Client: The target is a PPC domain-containing protein from Advenella, possibly just one domain of it.

Target sequence: MQRLSSRVLSLAQHGQRNWVLDVPEGASIWEWVATAFMQHDIQSAHLDIMGGRLLSAIFYTGYPDPAGKRIAQYGAPNHVGNATLISAMGIYGKDKGAQPMLHCHGCLVTGSGLTQGGHLDTAQCIVGRDGLRIYVTATSDIEFVARLDATSGMYVFHPQLAAHMDGNADRAAVAAGQER

My starting design is a 73-residue minibinder: MDERKRRKLRRRLRIYKKVAEKSPERKYGNFLIKLAKALGGSSEEEIREVAREVGLSDELLEAVLEAVRRHRR

This is the structural model for those sequences.
């Protein structure tokens, strides 16, 4: 039973930065976010999207794993044209190879009026008319790193102290974060 | 090259590698322009050295070096 509590990690942070990113019509969500975060040296963040139009999108849905090795698995990609993104949330962090990664889920209404949603392939989510506003909460005390979760069998973002951001500076940043 | 500069260069080239991977139709020209501006303080040799560290392909390396050269004009 205590192993289930180790899946739920909570770290307090100090010194978050909040700002708004406007993605123009025709841009990929992933590309625009990656550009902005490269320019502003953001390595970890929470993203919230509260509405917007998409010219096209790809998303995945989960279903039970019949083999029982994971709690869920993704099906084939869902392709939609014009859609309204009702809301989405994402975590920007590092994958298992220390490469940047945006993990994002959302809910949308398609041109046929059907409500759908799931794991968004943000590189293939192309912003539509009037642009798309993203509310960014960037972190400095903690970072998000994708780790294999043994219970689910899936890689999920895991908060950790920012010990690995800048070598010696990473150690200093971790110490500062622990003094909340 | 000092270590802070090297770390920043490494992070930016890792982002570039990932952007190129996820944008197979090369729809990342805006990213490349902004990257070239951000890399303007680094020499081509410094960029090549760190690109080797992050495993950037020769194709991607030459594209970013050309973008840097154009920015400096």
């Amino acid at each position: 039973m205590q192993r289930l509590s180790s899946r739920v990690l909570s770290l307090a942070q100090h010194g978050q930065r909040n700002w708004v990113l406007d993605v123009p019509e025709g841009a990929s969500i992933w590309e625009w976010v990656a550009t902005a975060f490269m320019q502003h040296d953001i390595q970890s963040a929470h993203l919230d999207i509260m509405g917007g139009r998409l010219l096209s999108a790809i998303f995945y849905t989960g279903y039970p794993d019949p083999a029982g090795k994971r709690i869920a698995q993704y099906g084939a990609p869902n392709h939609v044209g014009n859609a309204t993104l009702i809301s989405a949330m994402g975590i920007y962090g590092k994958d298992k190879g220390a490469q940047p990664m945006l993990h994002c889920h959302g809910c949308l209404v398609t041109g046929s009026g059907l409500t759908q949603g799931g794991h968004l392939d943000t590189a293939q989510c192309i912003v539509g008319r009037d642009g798309l506003r993203i509310y960014v909460t960037a972190t400095s005390d903690i970072e998000f790193v994708a780790r294999l979760d043994a219970t689910s069998g899936m890689y999920v973002f895991h908060p950790q102290l920012a010990a690995h951001m800048d070598g010696n500076a990473d150690r200093a940043a971790v110490a500062a974060g622990q003094e909340r | 090259m000092d270590e802070r500069k090297r770390r920043k260069l490494r992070r930016r080239l890792r982002i570039y590698k990932k952007v190129a991977e996820k944008s197979p139709e090369r729809k990342y020209g805006n990213f490349l322009i902004k990257l070239a501006k951000a890399l303007g303080g680094s020499s081509e040799e410094e960029i090549r050295e760190v690109a080797r560290e992050v495993g950037l392909s020769d194709e991607l390396l030459e594209a970013v070096l050309e973008a840097v050269r154009r920015h400096r004009r």

Where does it sit?

Consultant: The site centers on a target helix carrying W30, E31, W32, A34, T35, M38 and Q39, with D41, Q43, D95 and P100 nearby. The binder meets it with its first and second helices. All structures here are modeled, so every effect on binding is a prediction rather than a measurement.

Client: Each trial builds on the best design so far, the parent. Compared with it, does N30K with L35R improve binding?

Consultant: No, predicted binding declines sharply. In the binder's second helix, N30 rests against target W32 and L35 against target M38. The variant has no reliable placement. Long, charged side chains may suit these largely nonpolar neighbors poorly, but either mutation could be responsible.

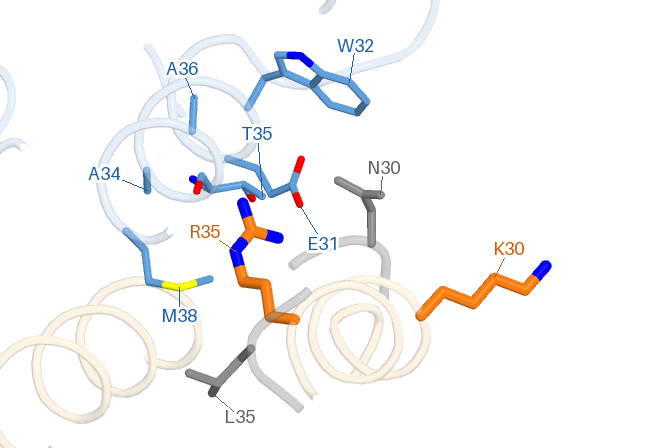
N30K and L35R overlaid on the parent's pose near target W32, T35 and M38, with old side chains gray, new ones orange and target residues blue. Only one of the repeated predictions is pictured each time, with dashes for its possible hydrogen bonds; only those that persist from model to model count as bonds in the text.

Client: Rate N30Q alone: helps, hurts or neutral?

Consultant: It is predicted to hurt badly. Glutamine keeps the amide and adds just one methylene, yet the binding arrangement becomes uncertain. That suggests the spot beside target W32 is sensitive to side-chain length or shape.

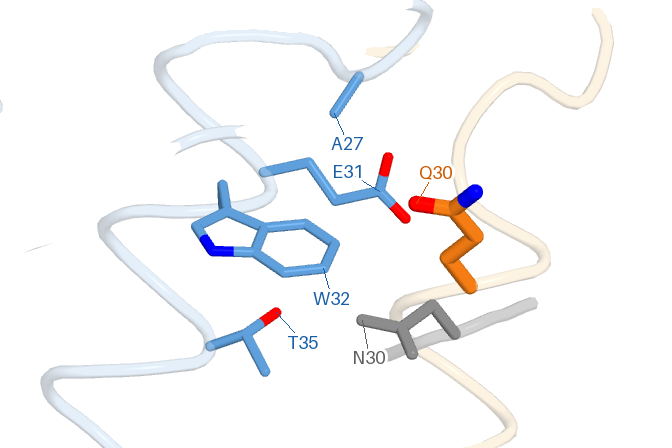
N30Q beside target E31, W32 and T35.

Client: Does K22L with N30H weaken or strengthen the grip?

Consultant: It strengthens the modeled grip, and this becomes the parent. In the first helix, L22 lies against target W30 as lysine did, offering the indole an uncharged, greasy partner. H30 keeps the contact with target W32, adds T35 and makes a backbone hydrogen bond to E31. Binder G29 also gains a backbone bond to E31, while binder K18 loses its salt bridge to target D95. Both mutations are plausible contributors, and neither can take sole credit.

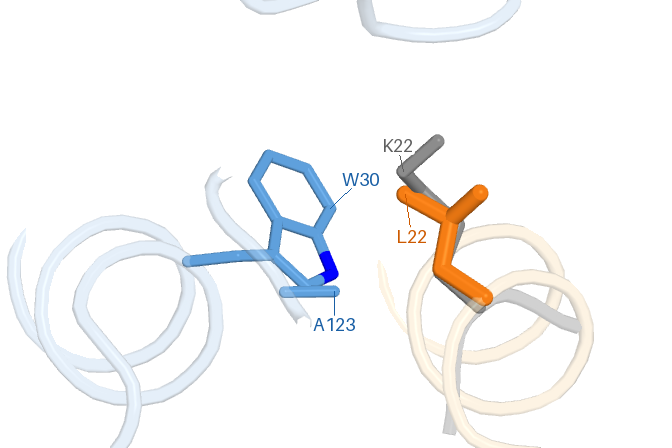
K22L beside target W30 and A123.

Client: Would Y28L with F31H hurt how the binder sticks?

Consultant: Yes, it is predicted to hurt severely. Binder Y28 leans on target E31. Binder F31 makes a backbone hydrogen bond to E31 and nestles among E31, A34, T35 and M38. With both replaced, no dependable complex emerges. A smaller, more polar ring may fill that patch poorly, though losing the tyrosine could matter too.

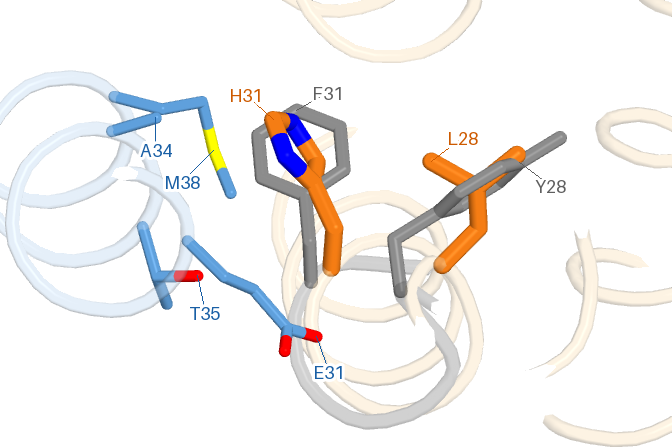
Y28L and F31H overlaid on the parent's pose near target E31, A34, T35 and M38.

Client: Does S23D improve binding?

Consultant: No, it makes predicted binding much worse. S23, in a binder loop, only grazes target W30, and the aspartate version has no clear docking position. So slight a contact doesn't explain the result, though the new charge might disturb the loop.

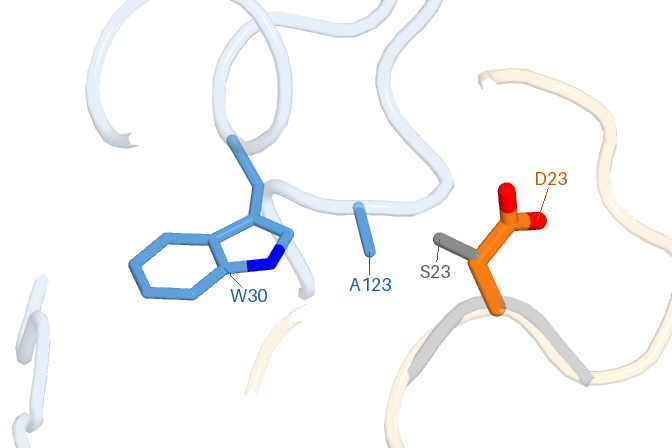
S23D overlaid on the parent's pose near target W30 and A123.

Client: Quick question: does R12V with K18I make it bind better?

Consultant: No, it is expected to bind far worse. In the first helix, R12 lies along target M38, hydrogen bonds to its backbone and forms a salt bridge with D41. Binder K18 touches target W30 and P100. Short, branched hydrocarbons lack their reach and charge, which may be why the modeled fit becomes unreliable, but the two effects can't be separated.

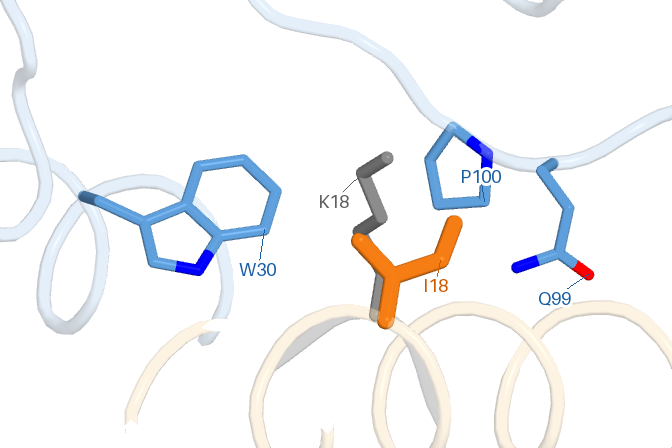
K18I overlaid on the parent's pose near target W30, Q99 and P100.

Client: Against the parent, does R12D bind better?

Consultant: No, predicted binding drops steeply, leaving no trustworthy pose. Aspartate puts a negative charge near target D41 and cannot donate arginine's hydrogen bond to the M38 backbone. Valine cannot supply those polar contacts either, so this position probably needs a long, positive side chain.

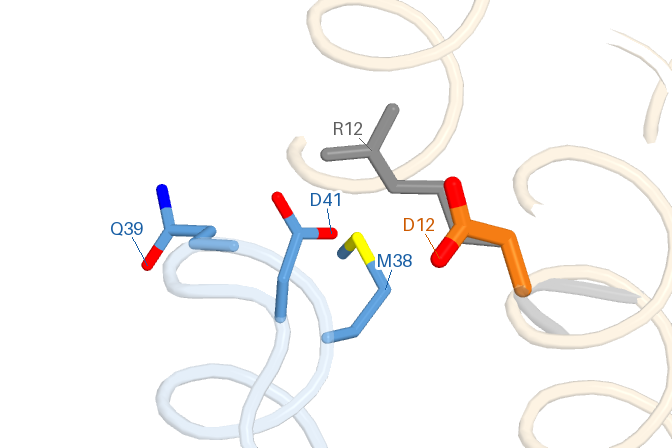
R12D overlaid on the parent's pose near target M38, Q39 and D41.

Client: How would you rate L22A with L35M?

Consultant: It hurts considerably in the prediction. Binder L22 covers target W30 and L35 meets target M38, but the variant's placement is unresolved. Alanine offers the tryptophan little surface, and methionine is more flexible than leucine. Either could loosen the packing.

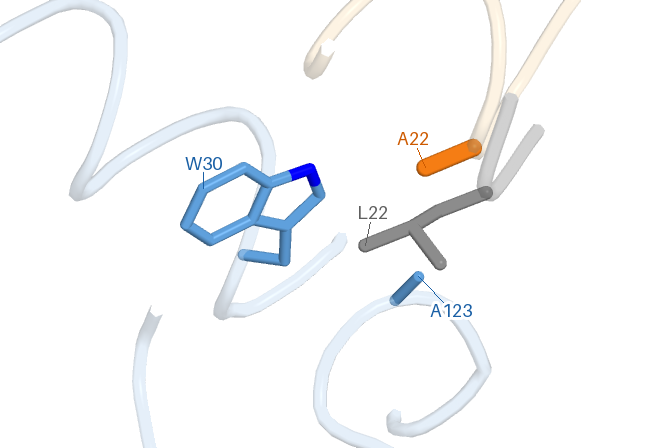
L22A beside target W30 and A123.

Client: Does H30E strengthen the grip or weaken it?

Consultant: It greatly weakens the computed grip. Histidine's contacts with target E31, W32 and T35 vanish, and glutamate finds no lasting partner. Binder Y28, G29 and F31 also lose their packing or backbone bonds to E31, while I15 gains a contact with target A34. Repulsion from E31 may contribute, but neutral glutamine also fares badly here, so shape probably matters as well.

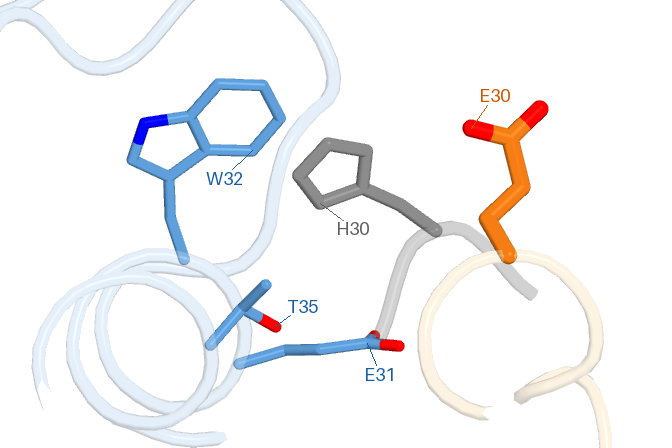
H30E beside target E31, W32 and T35.

Client: Would R11V hurt binding?

Consultant: Yes, the predicted loss is large. R11, in the first helix, rests against target Q43, and with valine the binder has no convincing position. Valine may lack the reach, and it also favors helices less than arginine does.

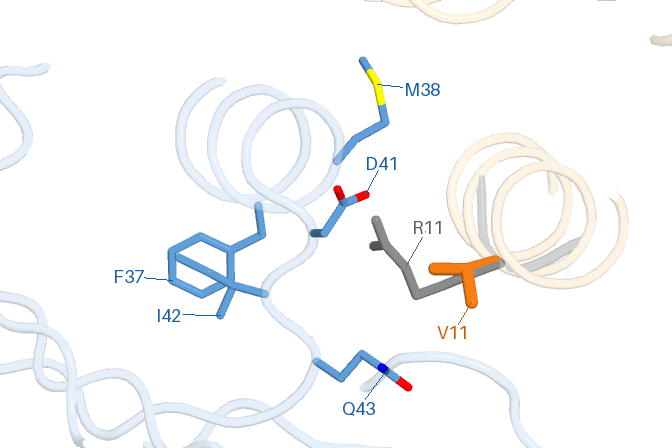
R11V overlaid on the parent's pose near target M38, D41 and Q43.

Client: Does R14Q with F31L improve binding?

Consultant: No, modeled binding is much worse, and the arrangement is uncertain. R14, in the first helix, contacts target A98, while F31 spreads over the target helix from E31 to M38. Leucine stays hydrophobic but gives up the broad, flat ring. That is a plausible cause, though this pair cannot establish it.

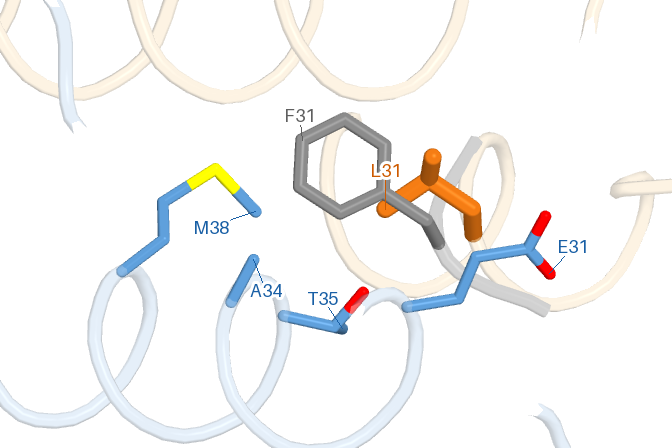
F31L beside target E31, A34, T35 and M38.

Client: And does K18R make it bind better?

Consultant: Yes, predicted binding goes up, and this becomes the parent. Arginine keeps lysine's contacts with target W30 and P100, restores the salt bridge to D95 and adds a hydrogen bond to the P100 backbone. Its longer reach and branched guanidinium tip probably let it serve both polar partners at once. The gain comes despite binder R14 easing off target A98 and G29 losing its backbone bond to E31.

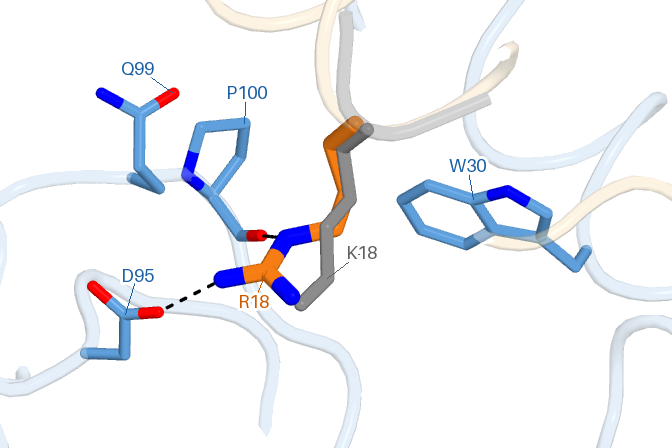
K18R beside target W30, D95 and P100.

Client: Compared with this parent, is binding improved by F31G?

Consultant: No, it is predicted to fall sharply, with no well-defined complex. Glycine removes the whole ring that sits among target E31, A34, T35 and M38, and its flexibility may also unsettle the binder's second helix.

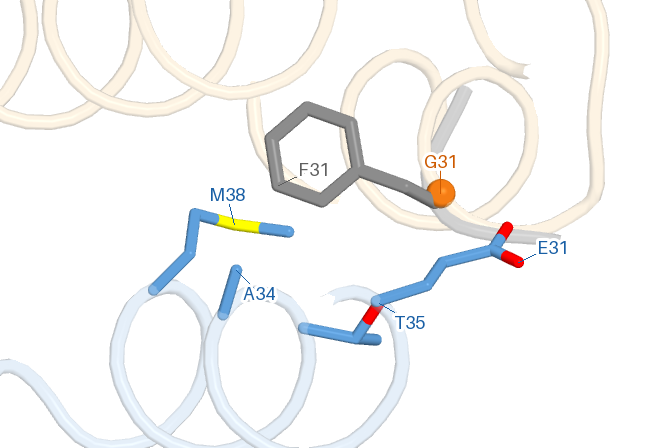
F31G overlaid on the parent's pose near target E31, A34, T35 and M38.

Client: R11K with F31Y: helpful, harmful or neutral?

Consultant: Very harmful, by prediction. Both mutations are conservative, yet the binder finds no secure placement. Lysine keeps the charge but may not lie against target Q43 as arginine does. Tyrosine keeps the ring but brings a hydroxyl to the patch around target A34 and M38, perhaps crowding it. Either could account for the loss.

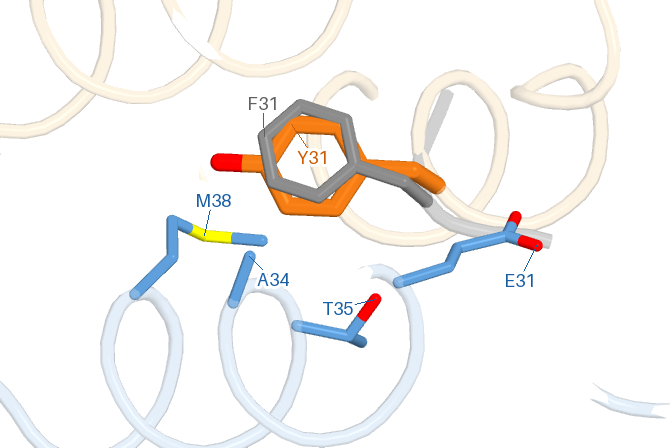
F31Y overlaid on the parent's pose near target E31, A34, T35 and M38.

Client: Does R14Q alone weaken or strengthen the grip?

Consultant: Neither, the predicted grip is essentially unchanged, so the parent stays. Binder R14 only brushes target A98, Q99 and P100, and glutamine settles against P100. This points to F31L as the likelier problem in the earlier pair, although the parent differs between those trials.

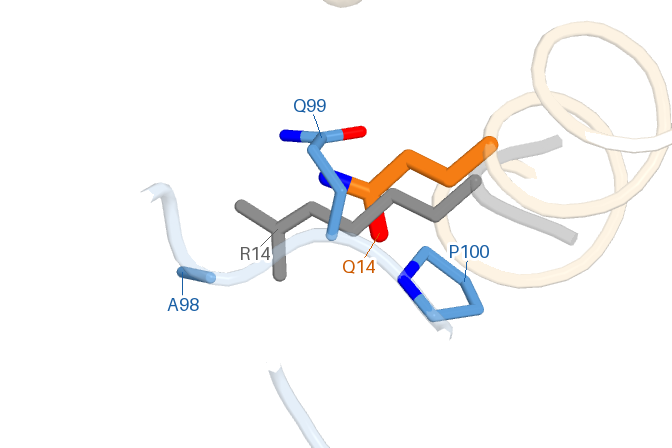
R14Q beside target A98, Q99 and P100.

Client: Which design comes out best overall?

Consultant: The one carrying K18R, K22L and N30H. It is predicted to bind far better than the start, with a confidently modeled interface.

Final sequence: MDERKRRKLRRRLRIYKRVAELSPERKYGHFLIKLAKALGGSSEEEIREVAREVGLSDELLEAVLEAVRRHRR

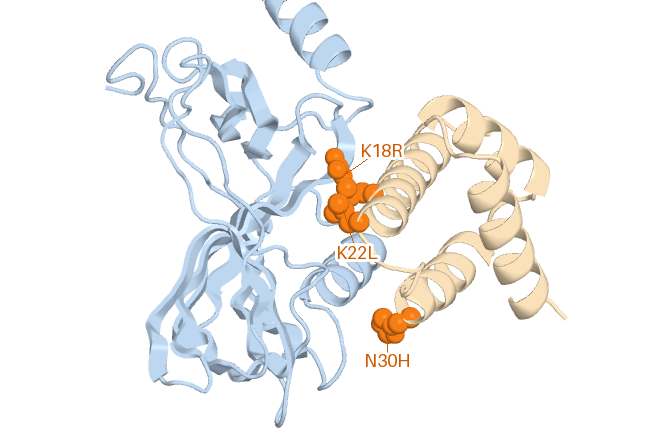
The final complex, with the target pale blue, the binder pale orange and the side chains that differ from the start as orange spheres.

Client: So what does this target want from a binder?

Consultant: The predictions favor nonpolar packing along the target helix, flanked by long, positive side chains. Binder F31 covers target A34, T35 and M38, with I15 and L35 also on M38, while V19 and L22 cover W30. Histidine at binder position 30, introduced together with L22, fits against target W32 and T35. Arginine is favored at binder position 12 for target D41 and the M38 backbone, at 18 for D95 and the P100 backbone, and at 11 for Q43. Binder position 14 tolerates glutamine.

The predictions argue against acidic residues at binder positions 12, 23 and 30, glutamine at 30 and valine at 11. They also favor leaving F31 alone, since every variant replacing it fares far worse, though only glycine is tested on its own.